# A minibinder for a winged helix-turn-helix regulator

The starting design is a 68-residue helical minibinder that lies across both helices and strands of its target, a winged helix-turn-helix transcriptional regulator from Candidatus Heimdallarchaeota.

Target sequence: MSQKDKRKEEKHQPREEITLSDPCTVAIIFHEKKGLILRLLIEKEMTIIELKHATGMNPGTIKRHLDDLLKCDLIRISKEKLSEYSIVMKYYRAVAKKFNFDITWSGK

Starting design: SEVAEIVKELPDLLLNSVDSDDEAAIKKVAKKLLKNPKVRKKLKSKKDRKEFVEEAAEVIIEELKKDD

Computed backbone of the complex, before any changes:
Amino acid sequence: MSQKDKRKEEKHQPREEITLSDPCTVAIIFHEKKGLILRLLIEKEMTIIELKHATGMNPGTIKRHLDDLLKCDLIRISKEKLSEYSIVMKYYRAVAKKFNFDITWSGK
Amino acid sequence: SEVAEIVKELPDLLLNSVDSDDEAAIKKVAKKLLKNPKVRKKLKSKKDRKEFVEEAAEVIIEELKKDD
Repeated sequence: MSQKDKRKEEKHQPREEITLSDPCTVAIIFHEKKGLILRLLIEKEMTIIELKHATGMNPGTIKRHLDDLLKCDLIRISKEKLSEYSIVMKYYRAVAKKFNFDITWSGK
Repeated sequence: SEVAEIVKELPDLLLNSVDSDDEAAIKKVAKKLLKNPKVRKKLKSKKDRKEFVEEAAEVIIEELKKDD
């Protein structure tokens, strides 16, 4: 594997950790279904079909959760592959392996 | 019908491929499928191809409305 190919592969790997300080983003990690999907995507890149098989959720519900996770920059599209029908299939992966929280709550 | 069977086989592929829940975006992906020779071979008439785009959009929109 060339040095260039190795660098491309590393760009799509999750970071070891990131720190989150936005309460709305943190709340998403603690959402039951979104948190489940995120934890699966820490382990490997997956399509909606693979997530359906792993979770038993409806594909439309998974799509909605993925869109929310994308908006919060908790996951990314890590790979795109052509199906046998020449339609692009998207793979998703978590952006980090660990998520640290830096949140301050104040009444003022 | 043959259109309904094709639409039934591909919902996961379409769901993996659409960028939004908007009908026009879903139809755009369905129309891209009609350029594939395997799909065109099964959907030979202009009527069947038009029906495919409409039915695929309907199925995907309904899937996107479902809550778990």

All structures and binding effects here are computed, and none has been measured.

On the binder's first helix, Leu10 and Leu13 rest on target Tyr85, and Leu13 also reaches Ile87 and Met89. Binder Leu33, Asn36 and Val39 close around the same tyrosine. Binder Leu15 and Asn16 meet the target's helices, while the binder's tail runs along target Met57, Asn58, Thr61 and Arg64.

Each variant is compared with the parent, the best design so far. Substitutions are always in the binder.

## Helix 1 and its neighbours

Leu10→Glu/Leu15→Tyr yields a binder predicted to grip the target less firmly than the parent. The two leucines pack against target Tyr85 and Pro59, respectively, but the variant has no reliable pose. A charge beside the aromatic ring or extra bulk beside the proline could be responsible.

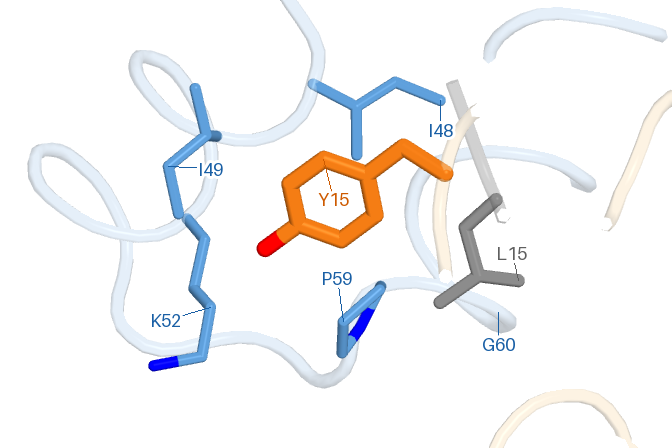
Leu15→Tyr near target Ile48, Ile49 and Pro59, with the old side chain gray, the new one orange and target residues blue. Dashes in these pictures mark polar contacts in a single prediction; the text counts only contacts that most of the models share.

Once Leu33→Lys/Leu64→Arg is introduced, the design is expected to be a weaker binder. In the parent, Leu33 covers target Tyr85 and Ile87, and Leu64 lies against target Gly60. The variant cannot be placed with confidence, perhaps because charged groups make poor partners for these nonpolar surfaces.

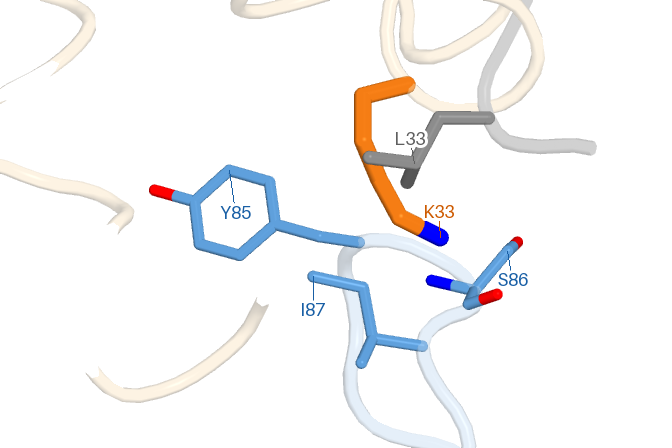
Leu33→Lys beside target Tyr85, Ser86 and Ile87.

Taken on its own, Asn16→Val appears to disfavor binding in the model. The asparagine hydrogen-bonds to the backbone of target Ile48 while nestling against Ile48, Ile49 and Met89. Valine's side chain cannot make that bond, which may explain why no clear binding mode emerges.

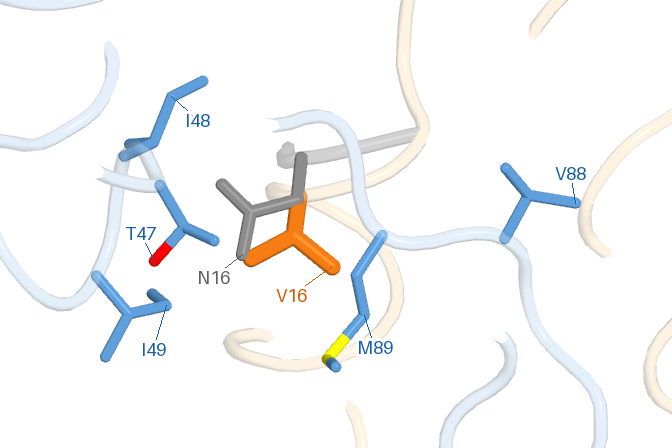
Asn16→Val among target Thr47, Ile48, Ile49 and Met89.

With Leu15→Phe/Val18→Tyr, the predicted interaction is undermined. Leu15 sits against target Pro59, and Val18, in the following loop, only grazes target Lys63 and Lys90. With rings at both positions the pose becomes uncertain, possibly from crowding.

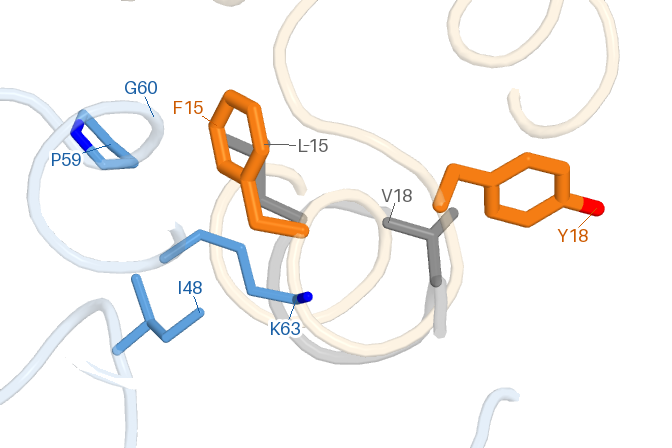
Leu15→Phe/Val18→Tyr near target Ile48, Pro59 and Lys63.

Leu15→Ile/Val18→Ile gives a firmer predicted grip than the parent's. Ile15 keeps target Pro59 and adds Ile48 and Ile49, while Ile18 now packs on target Lys63. Elsewhere, binder Leu13 reaches target Ser83 and binder Val29 reaches Ile87. Branched aliphatic side chains seem to fit here better than rings, though neither substitution can be credited alone. This variant becomes the parent.

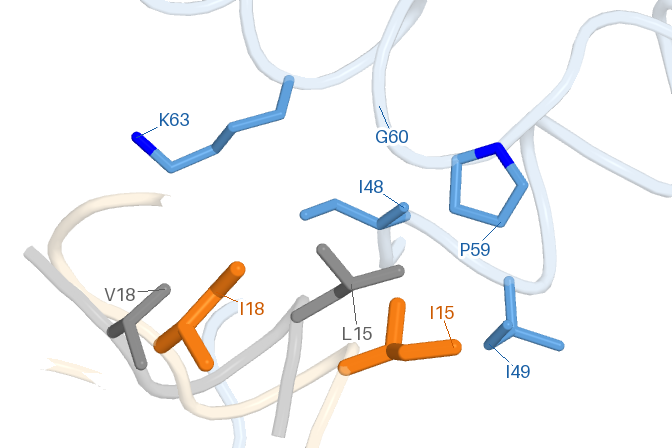
Leu15→Ile/Val18→Ile with target Ile48, Ile49, Pro59 and Lys63.

## The strand surface around target Ile87

Leu13→Glu makes the design a much weaker binder in the prediction. The leucine spans target Ser83, Tyr85, Ile87 and Met89, a largely nonpolar surface. A carboxylate there would probably shed water without finding a compensating charge, and the variant has no dependable pose.

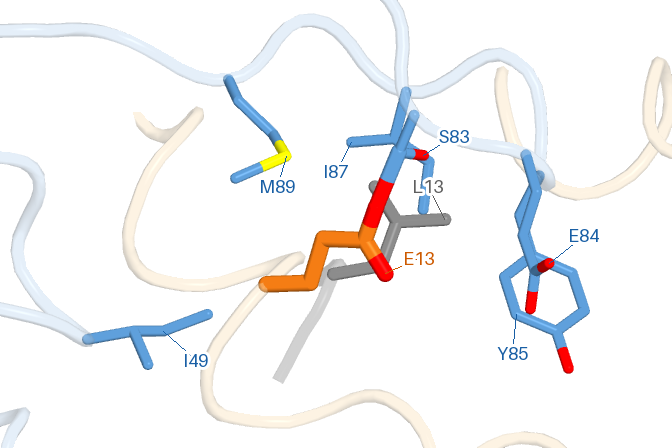
Leu13→Glu facing target Ser83, Tyr85, Ile87 and Met89.

By itself, Leu33→Val appears to favor binding in the calculation. The shorter side chain keeps target Ile87 but lets go of Tyr85. Binder Leu14 now packs on Ile87, and binder Asn16 gains a hydrogen bond to target Thr47. In exchange, binder Leu13 leaves target Ser83 and Tyr85, and binder Val29 leaves Ile87. A smaller residue that is still nonpolar may let helix 1 settle more comfortably. Val33 joins Ile15 and Ile18 in the parent.

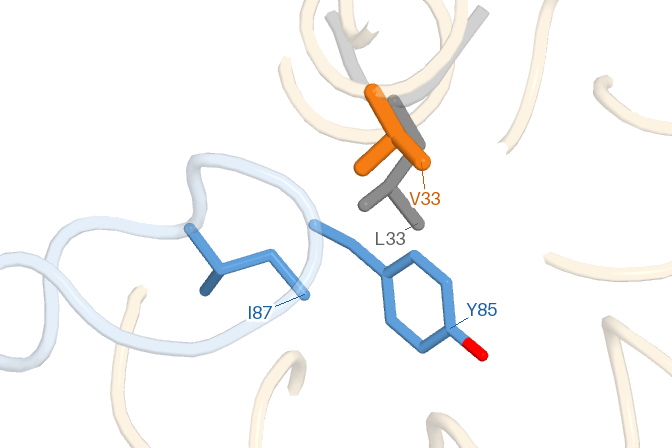
Leu33→Val beside target Tyr85 and Ile87.

When Leu13→Glu is tried on this new parent, the computed interaction is severely undermined. Glu13 retains the leucine's contacts with target Ile87 and Met89 and adds Ile49, and the gains elsewhere include a salt bridge from binder Asp12 to target Lys52. However, binder Ile15 loses target Ile48 and Ile49, and Asn16 loses its bond to Thr47. The likely cost is again a charge among hydrophobic groups: touching a surface is not the same as suiting it.

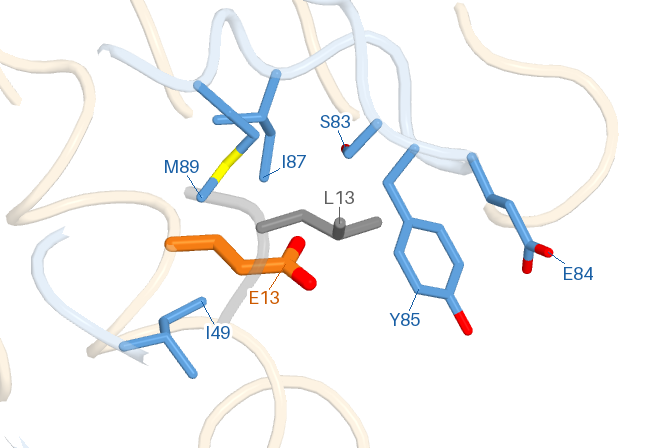
Leu13→Glu among target Ile49, Tyr85, Ile87 and Met89.

## The rim of the interface

Ile6→Leu/Asp21→Lys produces a binder expected to hold the target far less firmly. Neither Ile6, in helix 1, nor Asp21, in a loop, touches the target consistently in the parent. The variant's placement is unreliable, and direct contacts do not explain why.

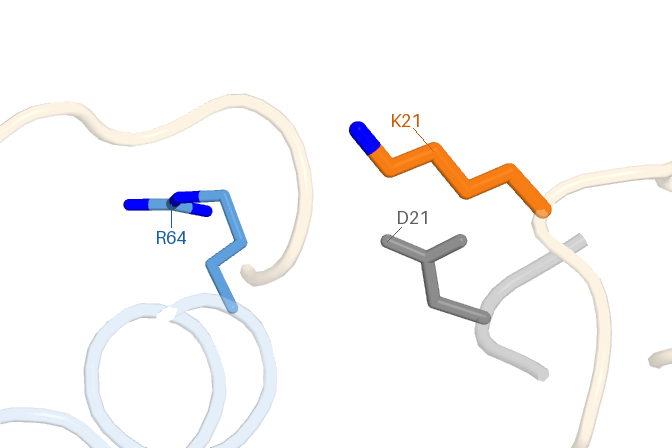
Asp21→Lys and target Arg64.

With only Asp21→Lys introduced, the design is again predicted to be a much weaker binder, with no settled pose. The charge reversal is therefore enough without Leu6. Since Asp21 has no lasting target contact, one possibility is that lysine is repelled at a distance by basic target residues such as Arg64.

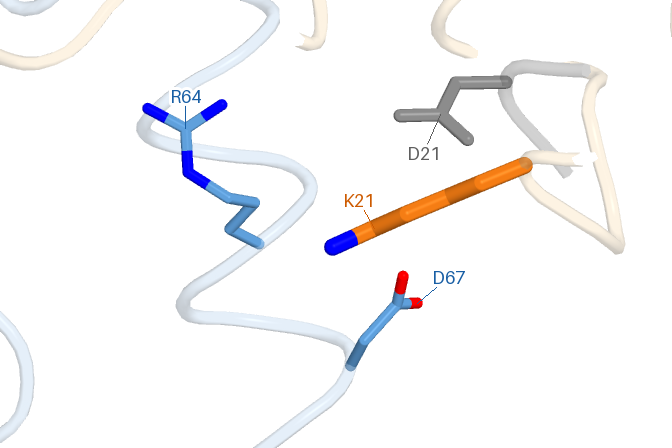
Asp21→Lys with target Arg64 and Asp67.

Glu2→Ile alone appears to disfavor binding strongly in the model. Neither side chain, near the start of helix 1, makes steady contact with the target. Even so, the interface shifts: binder Leu14 loses target Ile87, and Ile15 loses Ile48 and Ile49. Binder Leu13 picks up target Ile49 and Tyr85, and Asp12 pairs with Lys52. The contacts do not show how so remote a substitution causes this.

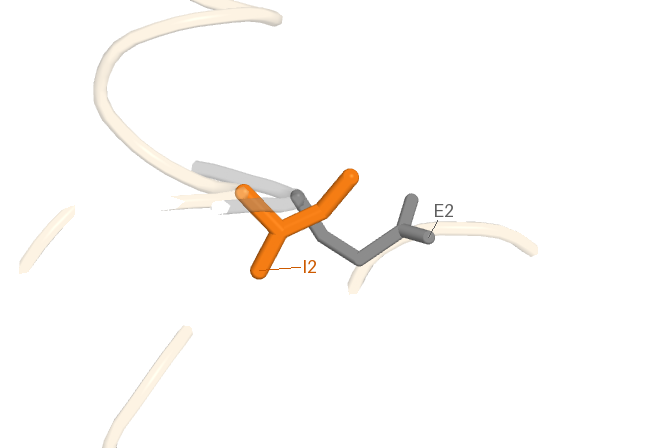
Glu2→Ile, with the old binder laid onto the new pose and no target residue close enough to draw.

Due to Ser17→Arg/Lys66→Arg, the predicted interaction is greatly weakened. In this parent, Ser17 merely brushes the target strand from Ile87 to Lys90, and Lys66, in the tail, leans on target Asn58. The variant finds no convincing pose. Arg66 preserves the charge, whereas Arg17 adds bulk and positive charge near target Lys90, but their effects cannot be separated.

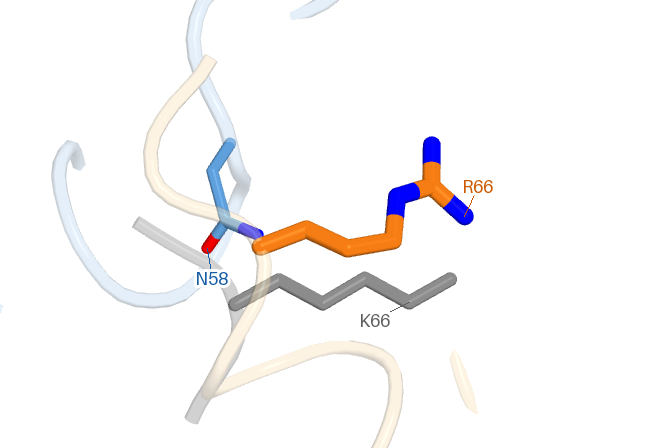
Lys66→Arg beside target Asn58.

Glu9→Gln/Leu64→Tyr leaves the binder with a far looser predicted grip. Glu9 hydrogen-bonds to target Tyr85, which Gln9 hardly reaches, while Tyr64 covers target Pro59 and Gly60 as the leucine does. Binder Ile18 loses target Lys63, and binder Asp67 loses its backbone bond to Asn58. New contacts from binder Leu13 and Asn36 to the target's Ser83–Tyr85 stretch apparently do not compensate.

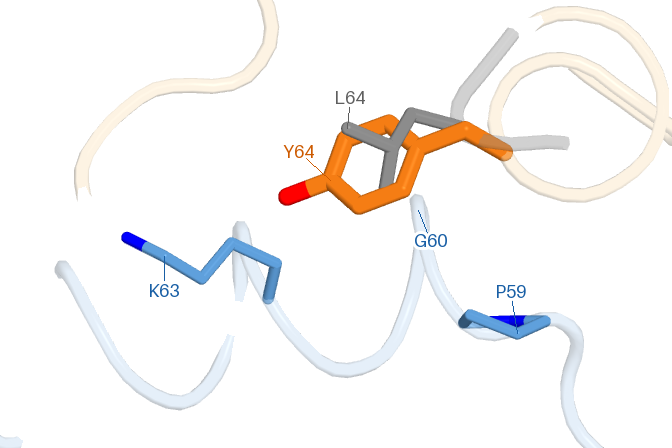
Leu64→Tyr over target Pro59, Gly60 and Lys63.

After Glu9→Phe/Lys66→Asn, the design is computed to be a much weaker binder, and its position on the target is unresolved. Phenylalanine cannot replace the glutamate's hydrogen bond to target Tyr85, and asparagine offers less chain than lysine to lay against target Asn58. Either loss could contribute.

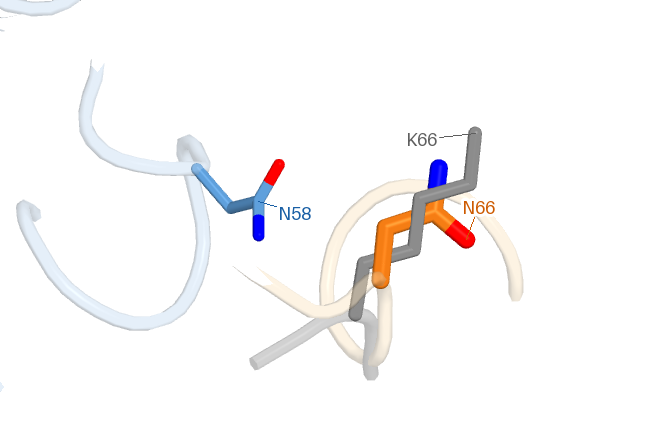
Lys66→Asn near target Asn58, with the variant laid onto the earlier design's pose.

Taken together, Ser17→Gly/Val39→Leu appears to disfavor binding heavily in the prediction. Ser17 only skims the target strand, while Val39, in helix 3, packs on target Tyr85. No trustworthy pose remains. Glycine may loosen the end of helix 1, or the longer leucine may crowd the tyrosine.

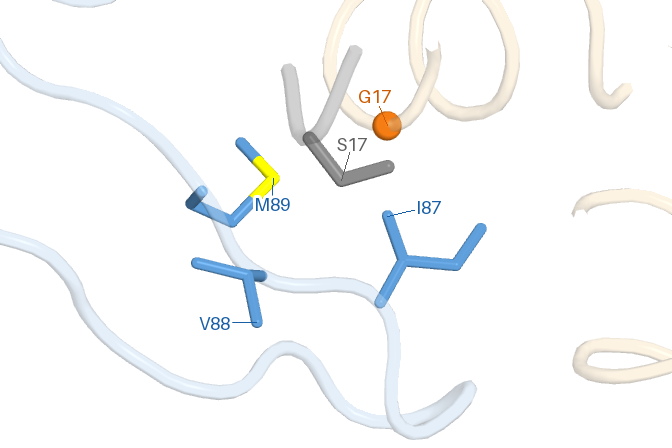
Ser17→Gly beside target Ile87, Val88 and Met89.

## Target Tyr85 and the binder's tail

With Leu10→Thr/Ala25→Ser, the predicted interaction is greatly reinforced. Leu10 packs on target Tyr85, whereas Thr10 packs on both Tyr85 and Ile87. Position 25, in helix 2, has no persistent target contact as either alanine or serine. The compact, branched threonine may allow a closer fit, although an indirect contribution from Ser25 cannot be excluded. Both substitutions pass into the parent.

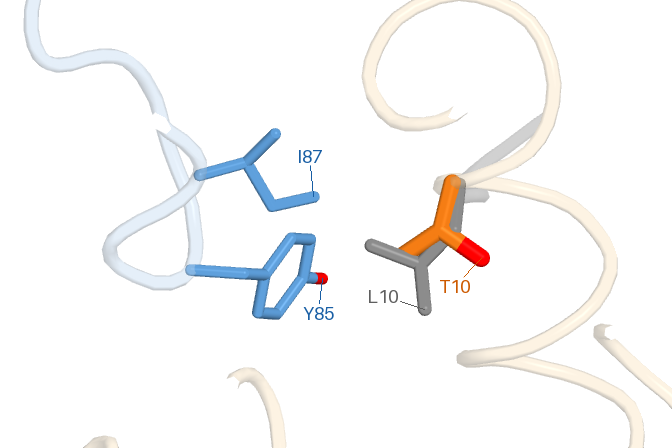
Leu10→Thr against target Tyr85 and Ile87.

Glu9→Tyr/Asn36→Phe yields a binder modelled as gripping far less firmly. Both original residues pack on target Tyr85, with Glu9 hydrogen-bonding to it and Asn36 to target Ser86. The variant lacks a well-defined pose, suggesting that added rings do not make up for these polar contacts.

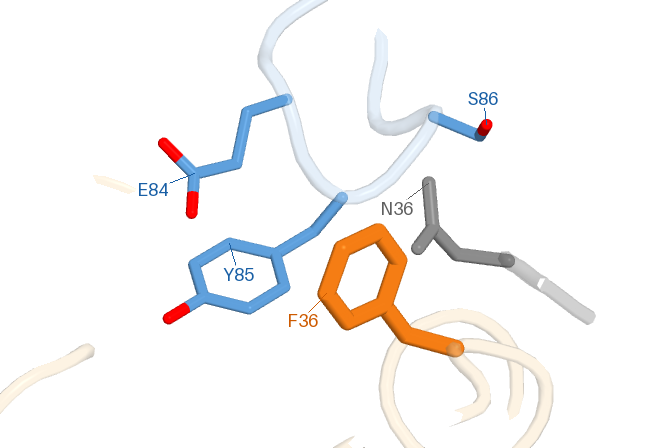
Asn36→Phe near target Glu84, Tyr85 and Ser86.

Once Asp12→Val/Asp68→Gln is in place, the design is expected to bind much more weakly. Asp12 rests on target Ile49. Asp68 lies against target Met57, Asn58 and Thr61, hydrogen-bonding to both the backbone and side chain of Asn58. The variant's docking is uncertain, which could reflect disruption of that network or the loss of negative charge.

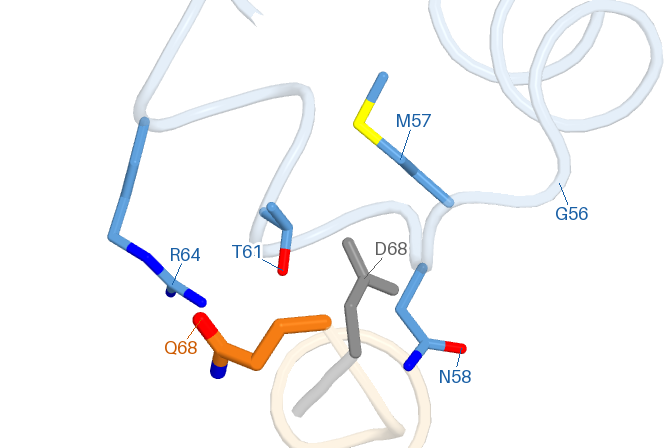
Asp68→Gln near target Met57, Asn58 and Thr61, with the variant laid onto the earlier design's pose.

On its own, Glu9→Asn appears to disfavor binding strongly in the model, and no reliable pose is found. Glu9 both packs on target Tyr85 and hydrogen-bonds to it, whereas asparagine is shorter and neutral. Together with the paired variants carrying Gln, Phe or Tyr here, this suggests that the site prefers a carboxylate with glutamate's reach.

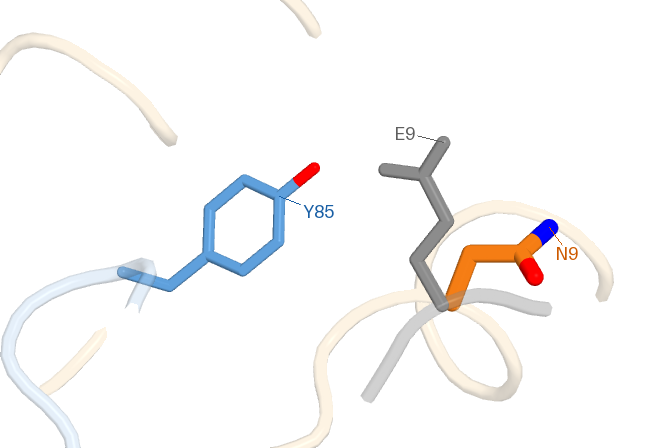
Glu9→Asn near target Tyr85, with the variant laid onto the earlier design's pose.

## The resulting design

The best design carries Leu10→Thr/Leu15→Ile/Val18→Ile/Ala25→Ser/Leu33→Val. It is predicted to bind far better than the starting design, and its interface is modelled with confidence.

Final sequence: SEVAEIVKETPDLLINSIDSDDEASIKKVAKKVLKNPKVRKKLKSKKDRKEFVEEAAEVIIEELKKDD

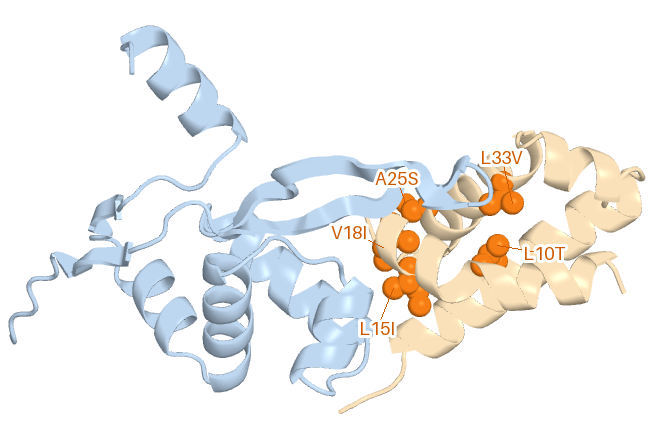
The whole final complex, with the target pale blue, the binder pale orange and side chains that differ from the start as orange spheres.

## What this target wants

The predictions favor compact, mostly nonpolar side chains around target Tyr85 and Ile87. Binder Ile6, Thr10 and Val39 meet the tyrosine, while Thr10, Leu13, Leu14 and Val33 cover the isoleucine. On the helical side, they favor binder Ile15 against target Ile48 and Ile49, paired with Ile18 against Lys63.

They also favor keeping the polar anchors. Single substitutions support binder Glu9, which bonds to target Tyr85, and Asn16, which bonds to target Thr47 and the backbone of Ile48 and Ile49. Binder Asn36 at target Ser86, and the tail's Leu64, Lys66 and Asp68 along target Met57 to Thr61, were changed only in pairs, so the case for them is less direct. Binder Asp19 forms a salt bridge with target Lys90 but is untested.

The clearest substitutions to avoid are glutamate at binder position 13, valine at 16, asparagine at 9, lysine at 21 and isoleucine at 2. The last two show that residues without steady target contacts can still matter. Every variant that adds an aromatic ring also fares worse, though always alongside another substitution. Overall, the predictions favor small adjustments of shape that preserve the existing charges and hydrogen bonds.